# Nanobody design against an Asp23/Gls24 family protein

The target is the Asp23/Gls24 family envelope stress response protein from Sulfobacillus harzensis.

Target sequence: MEKRTEWGQTIIHDEVLAALASRAALSVPGVVQMSQHGLADNLNSLVRHDILARGVRVDESGDGHYDVDLFLMVQYGVKIAQVGRQVADRVNQALKEAVGSYPDHIGIHVEGVRTIEN

Starting nanobody (VHH), numbered sequentially along the chain: QVQLVESGGGLVQAGGSLRLSCAASGSTFSLYNMGWYRQAPGKQRDFLAVIDTDGITVYADSVKGRFTISRDNAKNTAYLQMNSLKVEDTAVYYCAASLEVDDDFDYWGQGTQVTVSS

Folding the sequences together gives this model.
């Protein structure tokens, strides 16, 4: 993501946006971990672990417009819609502060539920 | 007072696709968060997805990446695109609407039957 200001130009890479979104999501009560969705495996284990830790897809369409999809696991018994909207609120806030604009769309994908006894 | 009518249900073979529509009337559609639920016989009503007024989407784990919620404010309609359908997706599908961003939906449609045959 490229951000322009009256003082100059700042380049913000999608990896930084993904990391910010992931951190914001993990700060929400009821979110257990990020989950990998649809990405191809890499034979390098370090790359594989880095991808799993993010669980975020950023799709840029130009001129500061972008979409974000988060893939995550939640604790058993949470209200999924409420937790998802709390995640979206935190992510919106974090990304707005970083790049000066909200994503056009945020999709929250709960991929599983973790229980203490499973 | 918003009134909701689901359509697009029916019989479909496993592996197939189906698009449900939820037509809204009697109020300003763009002010409502729109959700989809389903209920199989003898089961509790199960949350599937919600799309808010800003286009933020949240999907439950039961969707497993196979369903997509969308809205068209010009047509006062919400949609649920269902792909890769399985017999366990057989249920009555309900559209819901609320003015508030919590899990309590104030208005419900009558439901549309979806039956997936093997």
């Amino acid at each position: 993501m490229e951000k322009r200001t009256e003082w100059g130009q700042t380049i913000i890479h999608d990896e930084v946006l993904a990391a910010l979104a992931s951190r914001a999501a993990l700060s929400v009560p009821g979110v257990v971990q990020m989950s990998q969705h649809g990405l191809a495996d890499n034979l390098n284990s370090l790359v594989r672990h880095d991808i799993l830790a993010r669980g975020v897809r950023v799709d840029e369409s130009g001129d500061g417009h972008y979409d974000v999809d988060l893939f995550l696991m939640v604790q058993y018994g949470v209200k999924i819609a409420q937790v998802g909207r709390q995640v979206a609120d935190r992510v919106n806030q974090a990304l707005k502060e970083a790049v000066g604009s909200y994503p056009d769309h945020i999709g929250i994908h709960v991929e599983g539920v973790r229980t203490i006894e499973n | 007072q918003v009134q909701l009518v689901e359509s697009g249900g029916g019989l479909v073979q496993a592996g197939g696709s189906l698009r449900l529509s939820c037509a809204a009337s009697g109020s300003t559609f763009s002010l409502y968060n729109m959700g989809w639920y389903r209920q199989a016989p003898g089961k509790q009503r199960d949350f599937l997805a919600v799309i808010d007024t800003d286009g933020i989407t949240v999907y439950a784990d039961s969707v497993k990446g196979r369903f997509t919620i969308s809205r068209d404010n010009a047509k006062n309609t919400a949609y649920l695109q269902m792909n890769s359908l399985k017999v366990e997706d057989t249920a009555v599908y309900y559209c819901a609407a609320s003015l508030e961003v919590d899990d309590d939906f104030d208005y419900w449609g009558q439901g549309t039957q979806v039956t997936v045959s093997s």

All structures and effects on binding described here were computed, and none has been checked by experiment.

## The CDR2 strand and its flank

The first trial made the change T57R in the binder's CDR2. Thr57 had formed backbone-to-backbone hydrogen bonds with Ile106 and Ile108 on a strand of the target. The change was predicted to hurt binding badly. The variant could not be placed reliably on the target, so Thr57 stayed. Threonine's short, branched side chain favors an extended backbone, and a long, charged arginine may have suited this strand pairing poorly.

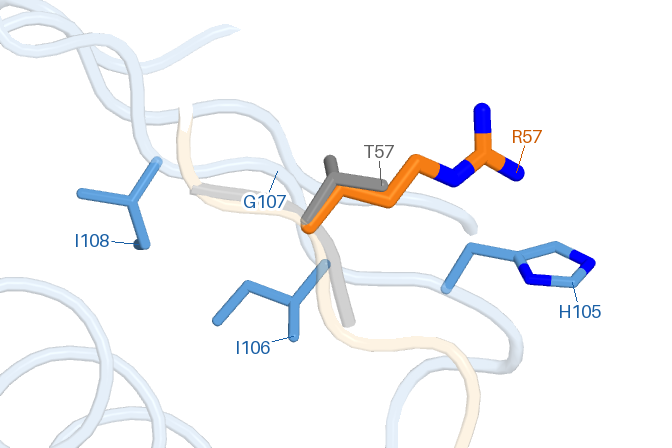
T57R beside target His105, Ile106, Gly107 and Ile108, with the old side chain in gray, the new one in orange and the target's residues in blue. Dashes in these pictures mark polar contacts in a single prediction; the description keeps to bonds found in a majority of the models.

Y59I lay further along the same binder strand, where Tyr59 bonded through its backbone to target Ile108 and Val110 and rested against His109. With Y59I, the modeled association seemed to deteriorate sharply. No trustworthy arrangement of the complex emerged, and the change was dropped. Isoleucine is normally comfortable in a strand, so the likelier problem was losing the flat ring against His109.

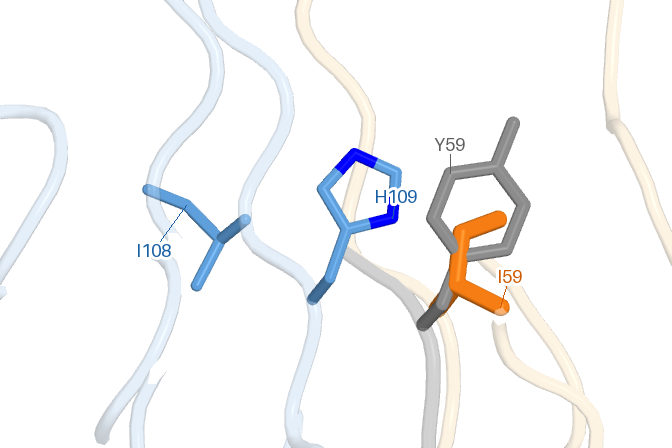
Y59I, laid onto the earlier design's pose, with target Ile108 and His109.

I56V shortened the binder's Ile56, which touched Ala88 on a target helix. In simulations of the complex, the variant was predicted to bind more favorably than the running best, and it was carried forward. Val56 still touched Ala88. In CDR3, binder Asp104 gained a salt bridge to target Lys79, while Asp103 lost contact with that lysine. The smaller side chain may have let the binder settle more comfortably, though the local contacts did not explain the gain.

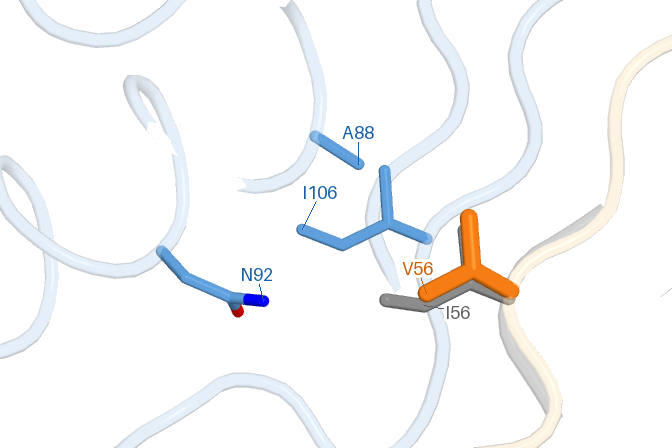
I56V with target Ala88, Asn92 and Ile106.

## CDR3 position 102 and CDR2 position 59

D102R reversed a charge in the binder's CDR3, where Asp102 only grazed target Gln82 and Arg85. The variant was expected to bind far more weakly than the running best. Its position on the target was uncertain, and it was set aside. Repulsion between the new arginine and Arg85 was a plausible cause, since charges can interact without close contact.

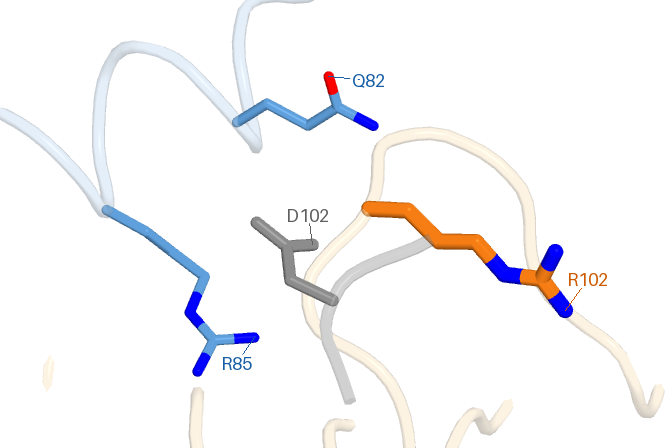
D102R, laid onto the earlier design's pose, with target Gln82 and Arg85.

D102S replaced the same lightly touching aspartate with a small, uncharged residue. The predicted verdict on binding was unfavorable, and Asp102 remained. Ser102 brushed only target Gln82. Binder Asp104 lost its salt bridge to target Lys79, and Asp103 touched that lysine again. In this design, the negative charge at 102 may have helped position CDR3 beside the positively charged helix.

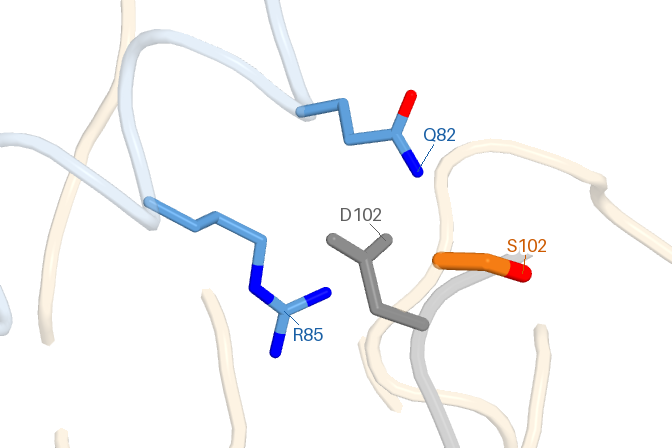
D102S with target Gln82 and Arg85.

Y59K returned to binder Tyr59, with its backbone bonds to target Ile108 and Val110 and its contact with His109. Swapping in lysine was predicted to leave a much weaker binder. The model found no dependable placement, and Tyr59 was kept. Neither a branched hydrophobic side chain nor a flexible charged one had replaced it successfully, which suggested that the ring helped support the strand pairing.

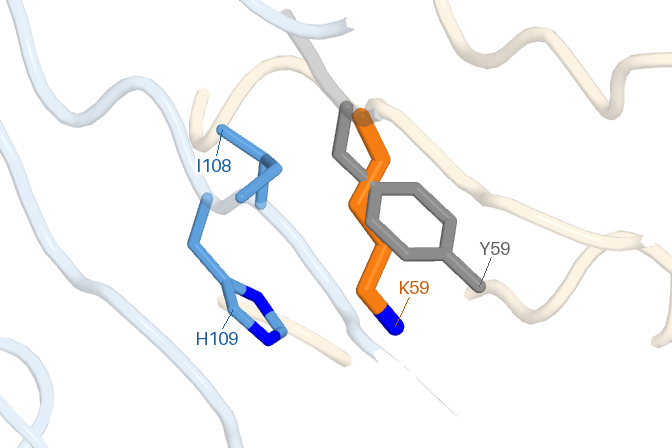
Y59K with target Ile108 and His109.

D102H put a ring in place of binder Asp102, at the fringe of target Gln82 and Arg85. The change hurt predicted binding severely and was not kept. His102 only skimmed Gln82, and the binder shifted on the target. Its framework residue Asp61 lost contact with target Glu111 and Gly112, and the bridge from Asp104 to target Lys79 disappeared. As with arginine, losing the charge while adding bulk appeared more costly than the change to serine.

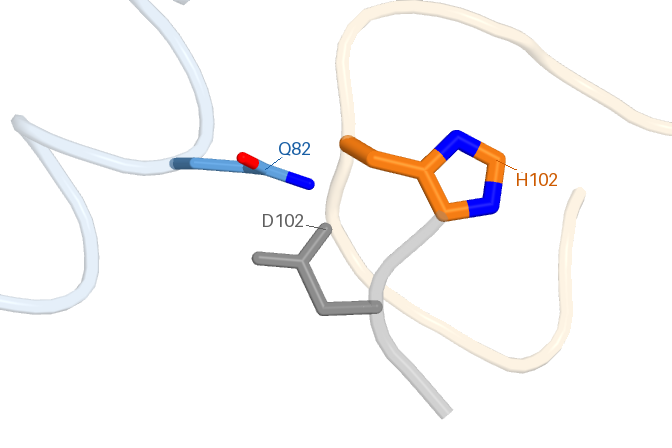
D102H with target Gln82, the old binder laid onto the new pose.

## The CDR2 loop

D52Y replaced binder Asp52, which had formed a salt bridge with target Arg85 in the starting design but made only marginal contact in the running best. With D52Y, the computed association seemed to improve, and the change joined I56V. Tyr52 lay against Arg85 and hydrogen-bonded to the backbone of target Ala81. Binder Asp54 gained a salt bridge to Arg85, Val56 also reached that arginine, and Asp103 bonded to the backbone of target Gln82, although Asp104 lost its bridge to Lys79. Aromatic rings pair well with arginine's flat, charged end, so the gain probably came from enclosing Arg85 more fully while Asp54 supplied the opposite charge.

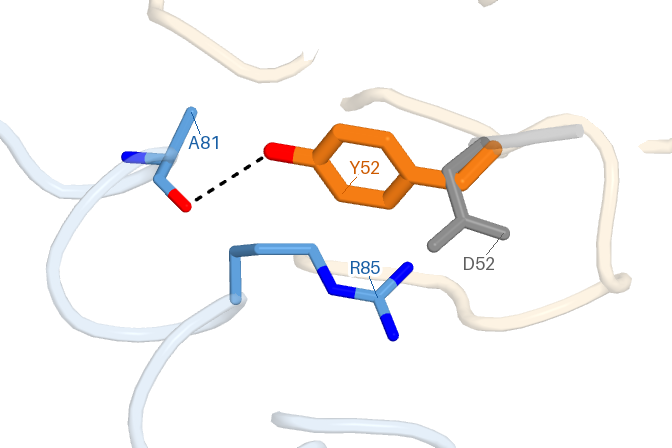
D52Y with target Ala81 and Arg85.

G55R added a long side chain at binder Gly55, whose backbone hydrogen-bonded to target His105. Simulations predicted that this variant would bind more favorably than the running best, and it became the new running best. Arg55 kept the backbone bond but added no contact of its own. Binder Thr57 lost contact with His105, and Asp103 lost its bond to target Gln82. The contacts did not account for the improvement, although replacing a flexible glycine may have steadied the loop.

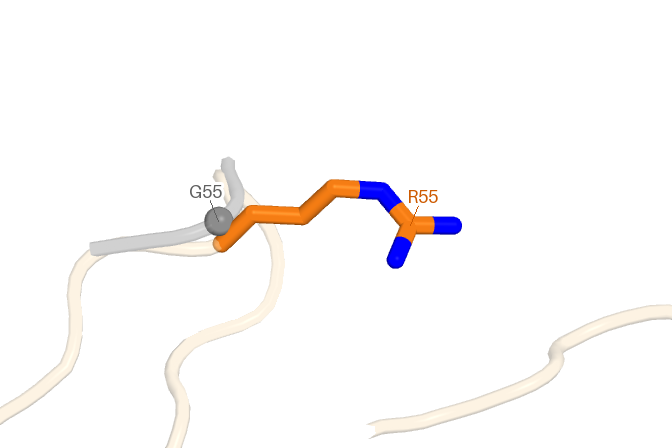
G55R, with no target residue close enough to be drawn.

## Around target Lys79 and the Arg85 helix

D104E lengthened binder Asp104, which in the running best once again formed a salt bridge with target Lys79. The variant was expected to bind about as tightly as the running best, so it was not adopted. Glu104 made no consistent contact with the target. The bridge had already come and gone between models, and it probably contributed little.

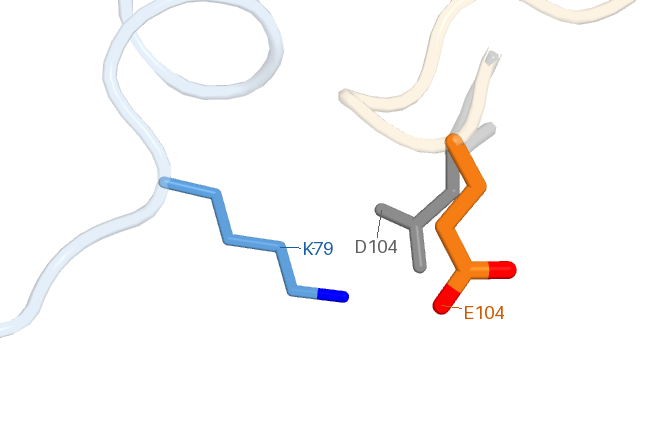
D104E with target Lys79.

Y52W enlarged the ring of binder Tyr52, which lay against target Arg85 and bonded to the backbone of Ala81. The computed verdict on binding was neutral, and Tyr52 stayed. Trp52 touched both Ala81 and Arg85 but lacked the hydrogen bond. Either that bond was dispensable or the broader ring made up for it.

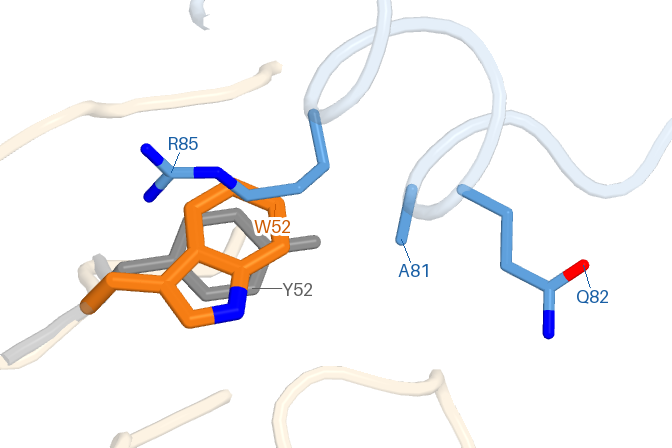
Y52W with target Ala81, Gln82 and Arg85.

Y52H offered a smaller ring in place of the same tyrosine and its contacts with target Ala81 and Arg85. Swapping in histidine was predicted to leave a roughly equal binder, and the running best was unchanged. His52 retained only the Arg85 contact. All three rings shared that contact, which suggested that it mattered more than ring size or the bond to Ala81.

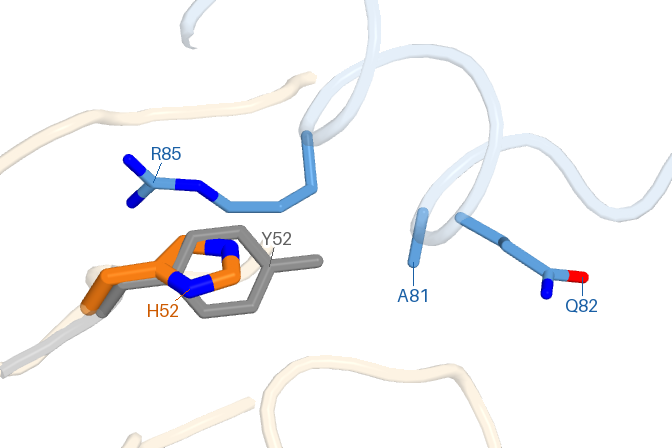
Y52H with target Ala81, Gln82 and Arg85.

D102E lengthened binder Asp102, which by then only brushed target Arg85. The change was about neutral for predicted binding and was not carried forward. Glu102 made a faint contact with target Gln82 instead. With the charge preserved, there appeared to be room for a somewhat longer side chain.

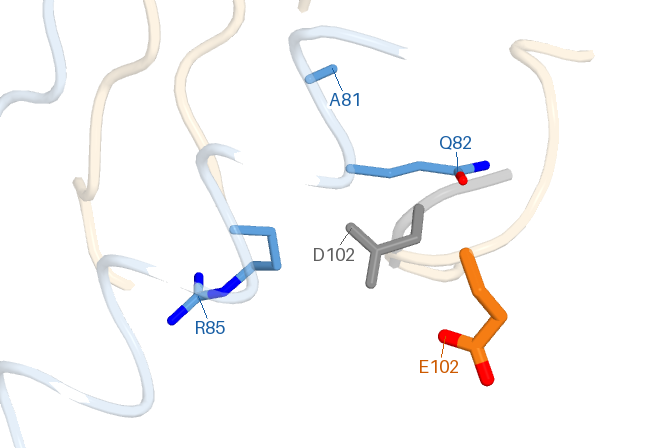
D102E with target Ala81, Gln82 and Arg85.

V56P altered binder Val56, which sat against target Arg85 and Ala88. With V56P, the modeled association seemed to deteriorate greatly. The variant had no reliable docking position, and Val56 was retained. Unlike valine or isoleucine, proline restricts the backbone and lacks an amide hydrogen, so it may have distorted the entry to the paired strand at binder Thr57.

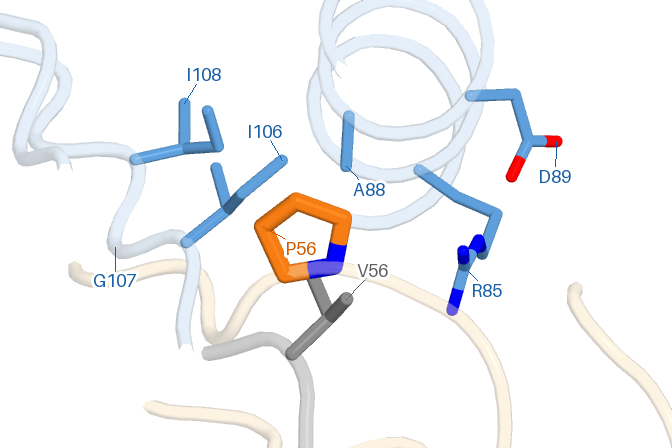
V56P, laid onto the earlier design's pose, with target Arg85, Ala88, Asp89, Ile106, Gly107 and Ile108.

## The CDR3 tip

D102S was tried again, now alongside Tyr52 and Arg55, with binder Asp102 just within reach of target Arg85. In simulations, the variant was predicted to bind about as favorably as the running best, which stayed in place. Ser102 grazed target Gln82, and binder Asp103 gained a hydrogen bond to the backbone of target Ile80. The same change had been unfavorable earlier, so the revised CDR2 may have made the charge at 102 less necessary.

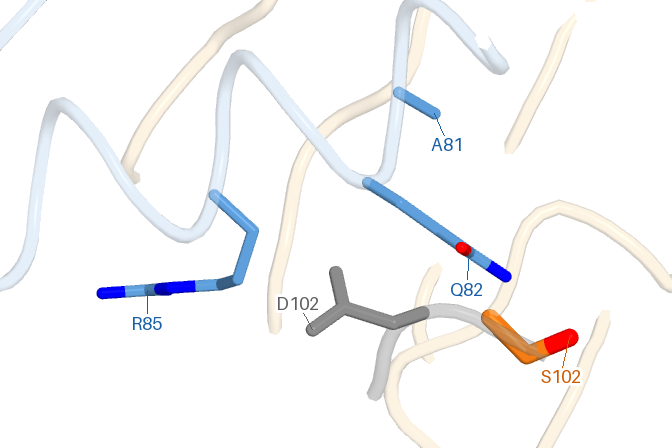
D102S with target Ala81, Gln82 and Arg85.

V101N introduced a polar side chain at binder Val101, which leaned on target Arg85. The variant was expected to bind about as tightly as the running best and was not taken up. Asn101 kept the Arg85 contact, while binder Asp103 gained contact with target Gln82 and a hydrogen bond to its backbone. Such exposed bonds compete with water, which may be why they brought no clear benefit.

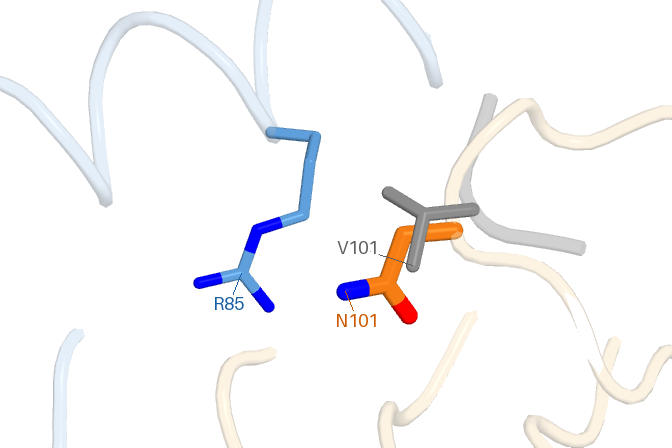
V101N with target Arg85.

V101L placed a larger hydrophobic residue at the same valine beside target Arg85. The predicted verdict on binding was neutral, and Val101 remained. Leu101 made only slight contact with Arg85. Together with the asparagine result, this suggested that little depended on a close fit at 101.

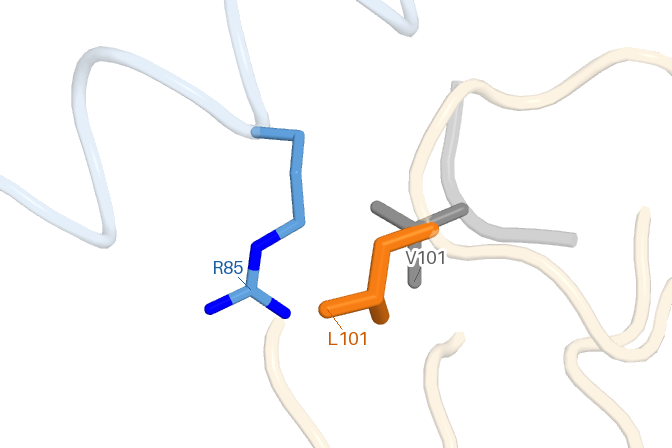
V101L with target Arg85.

## The interface as a whole

The best design overall carried I56V, D52Y and G55R. It was predicted to bind far better than the starting nanobody, and its interface was modeled with confidence.

Final sequence: QVQLVESGGGLVQAGGSLRLSCAASGSTFSLYNMGWYRQAPGKQRDFLAVIYTDRVTVYADSVKGRFTISRDNAKNTAYLQMNSLKVEDTAVYYCAASLEVDDDFDYWGQGTQVTVSS

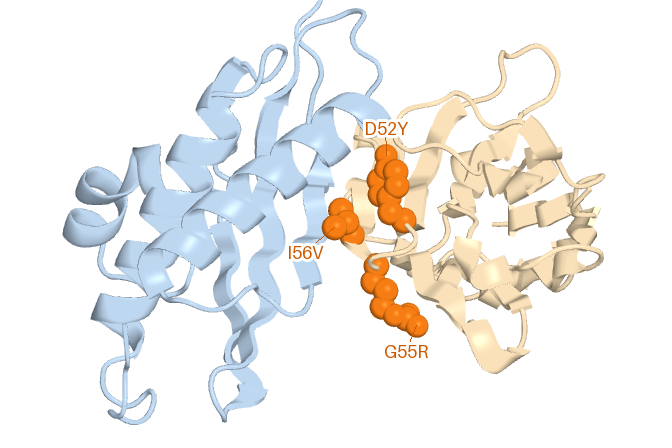
The whole final complex, with the target in pale blue, the binder in pale orange and the side chains that differ from the start as orange spheres.

The predictions favored a binder that paired its backbone with the target strand from Ile106 to Val110, through Thr57, Tyr59 and Asp61. Threonine was preferred at 57, and tyrosine at 59, where it rested against target His109. Binder Phe47 and Val58 both covered target Ile80, and Val58 also reached Gly84 and Ile108, although neither these two nor Asp61 was varied.

On the target helix, the predictions favored surrounding Arg85. Tyrosine, tryptophan and histidine served about equally at binder position 52, with Asp54 providing a nearby negative charge in the final design. Valine was the best residue tried at 56, against target Arg85 and Ala88. Arginine was preferred to glycine at 55, for reasons the contacts left open.

CDR3 was more permissive in the later models, accepting asparagine or leucine at 101, glutamate or serine at 102, and glutamate at 104. The changes to avoid, by these predictions, were proline at 56, arginine at 57, and isoleucine or lysine at 59, along with arginine or histidine at 102, which were tried only before the changes at 52 and 55.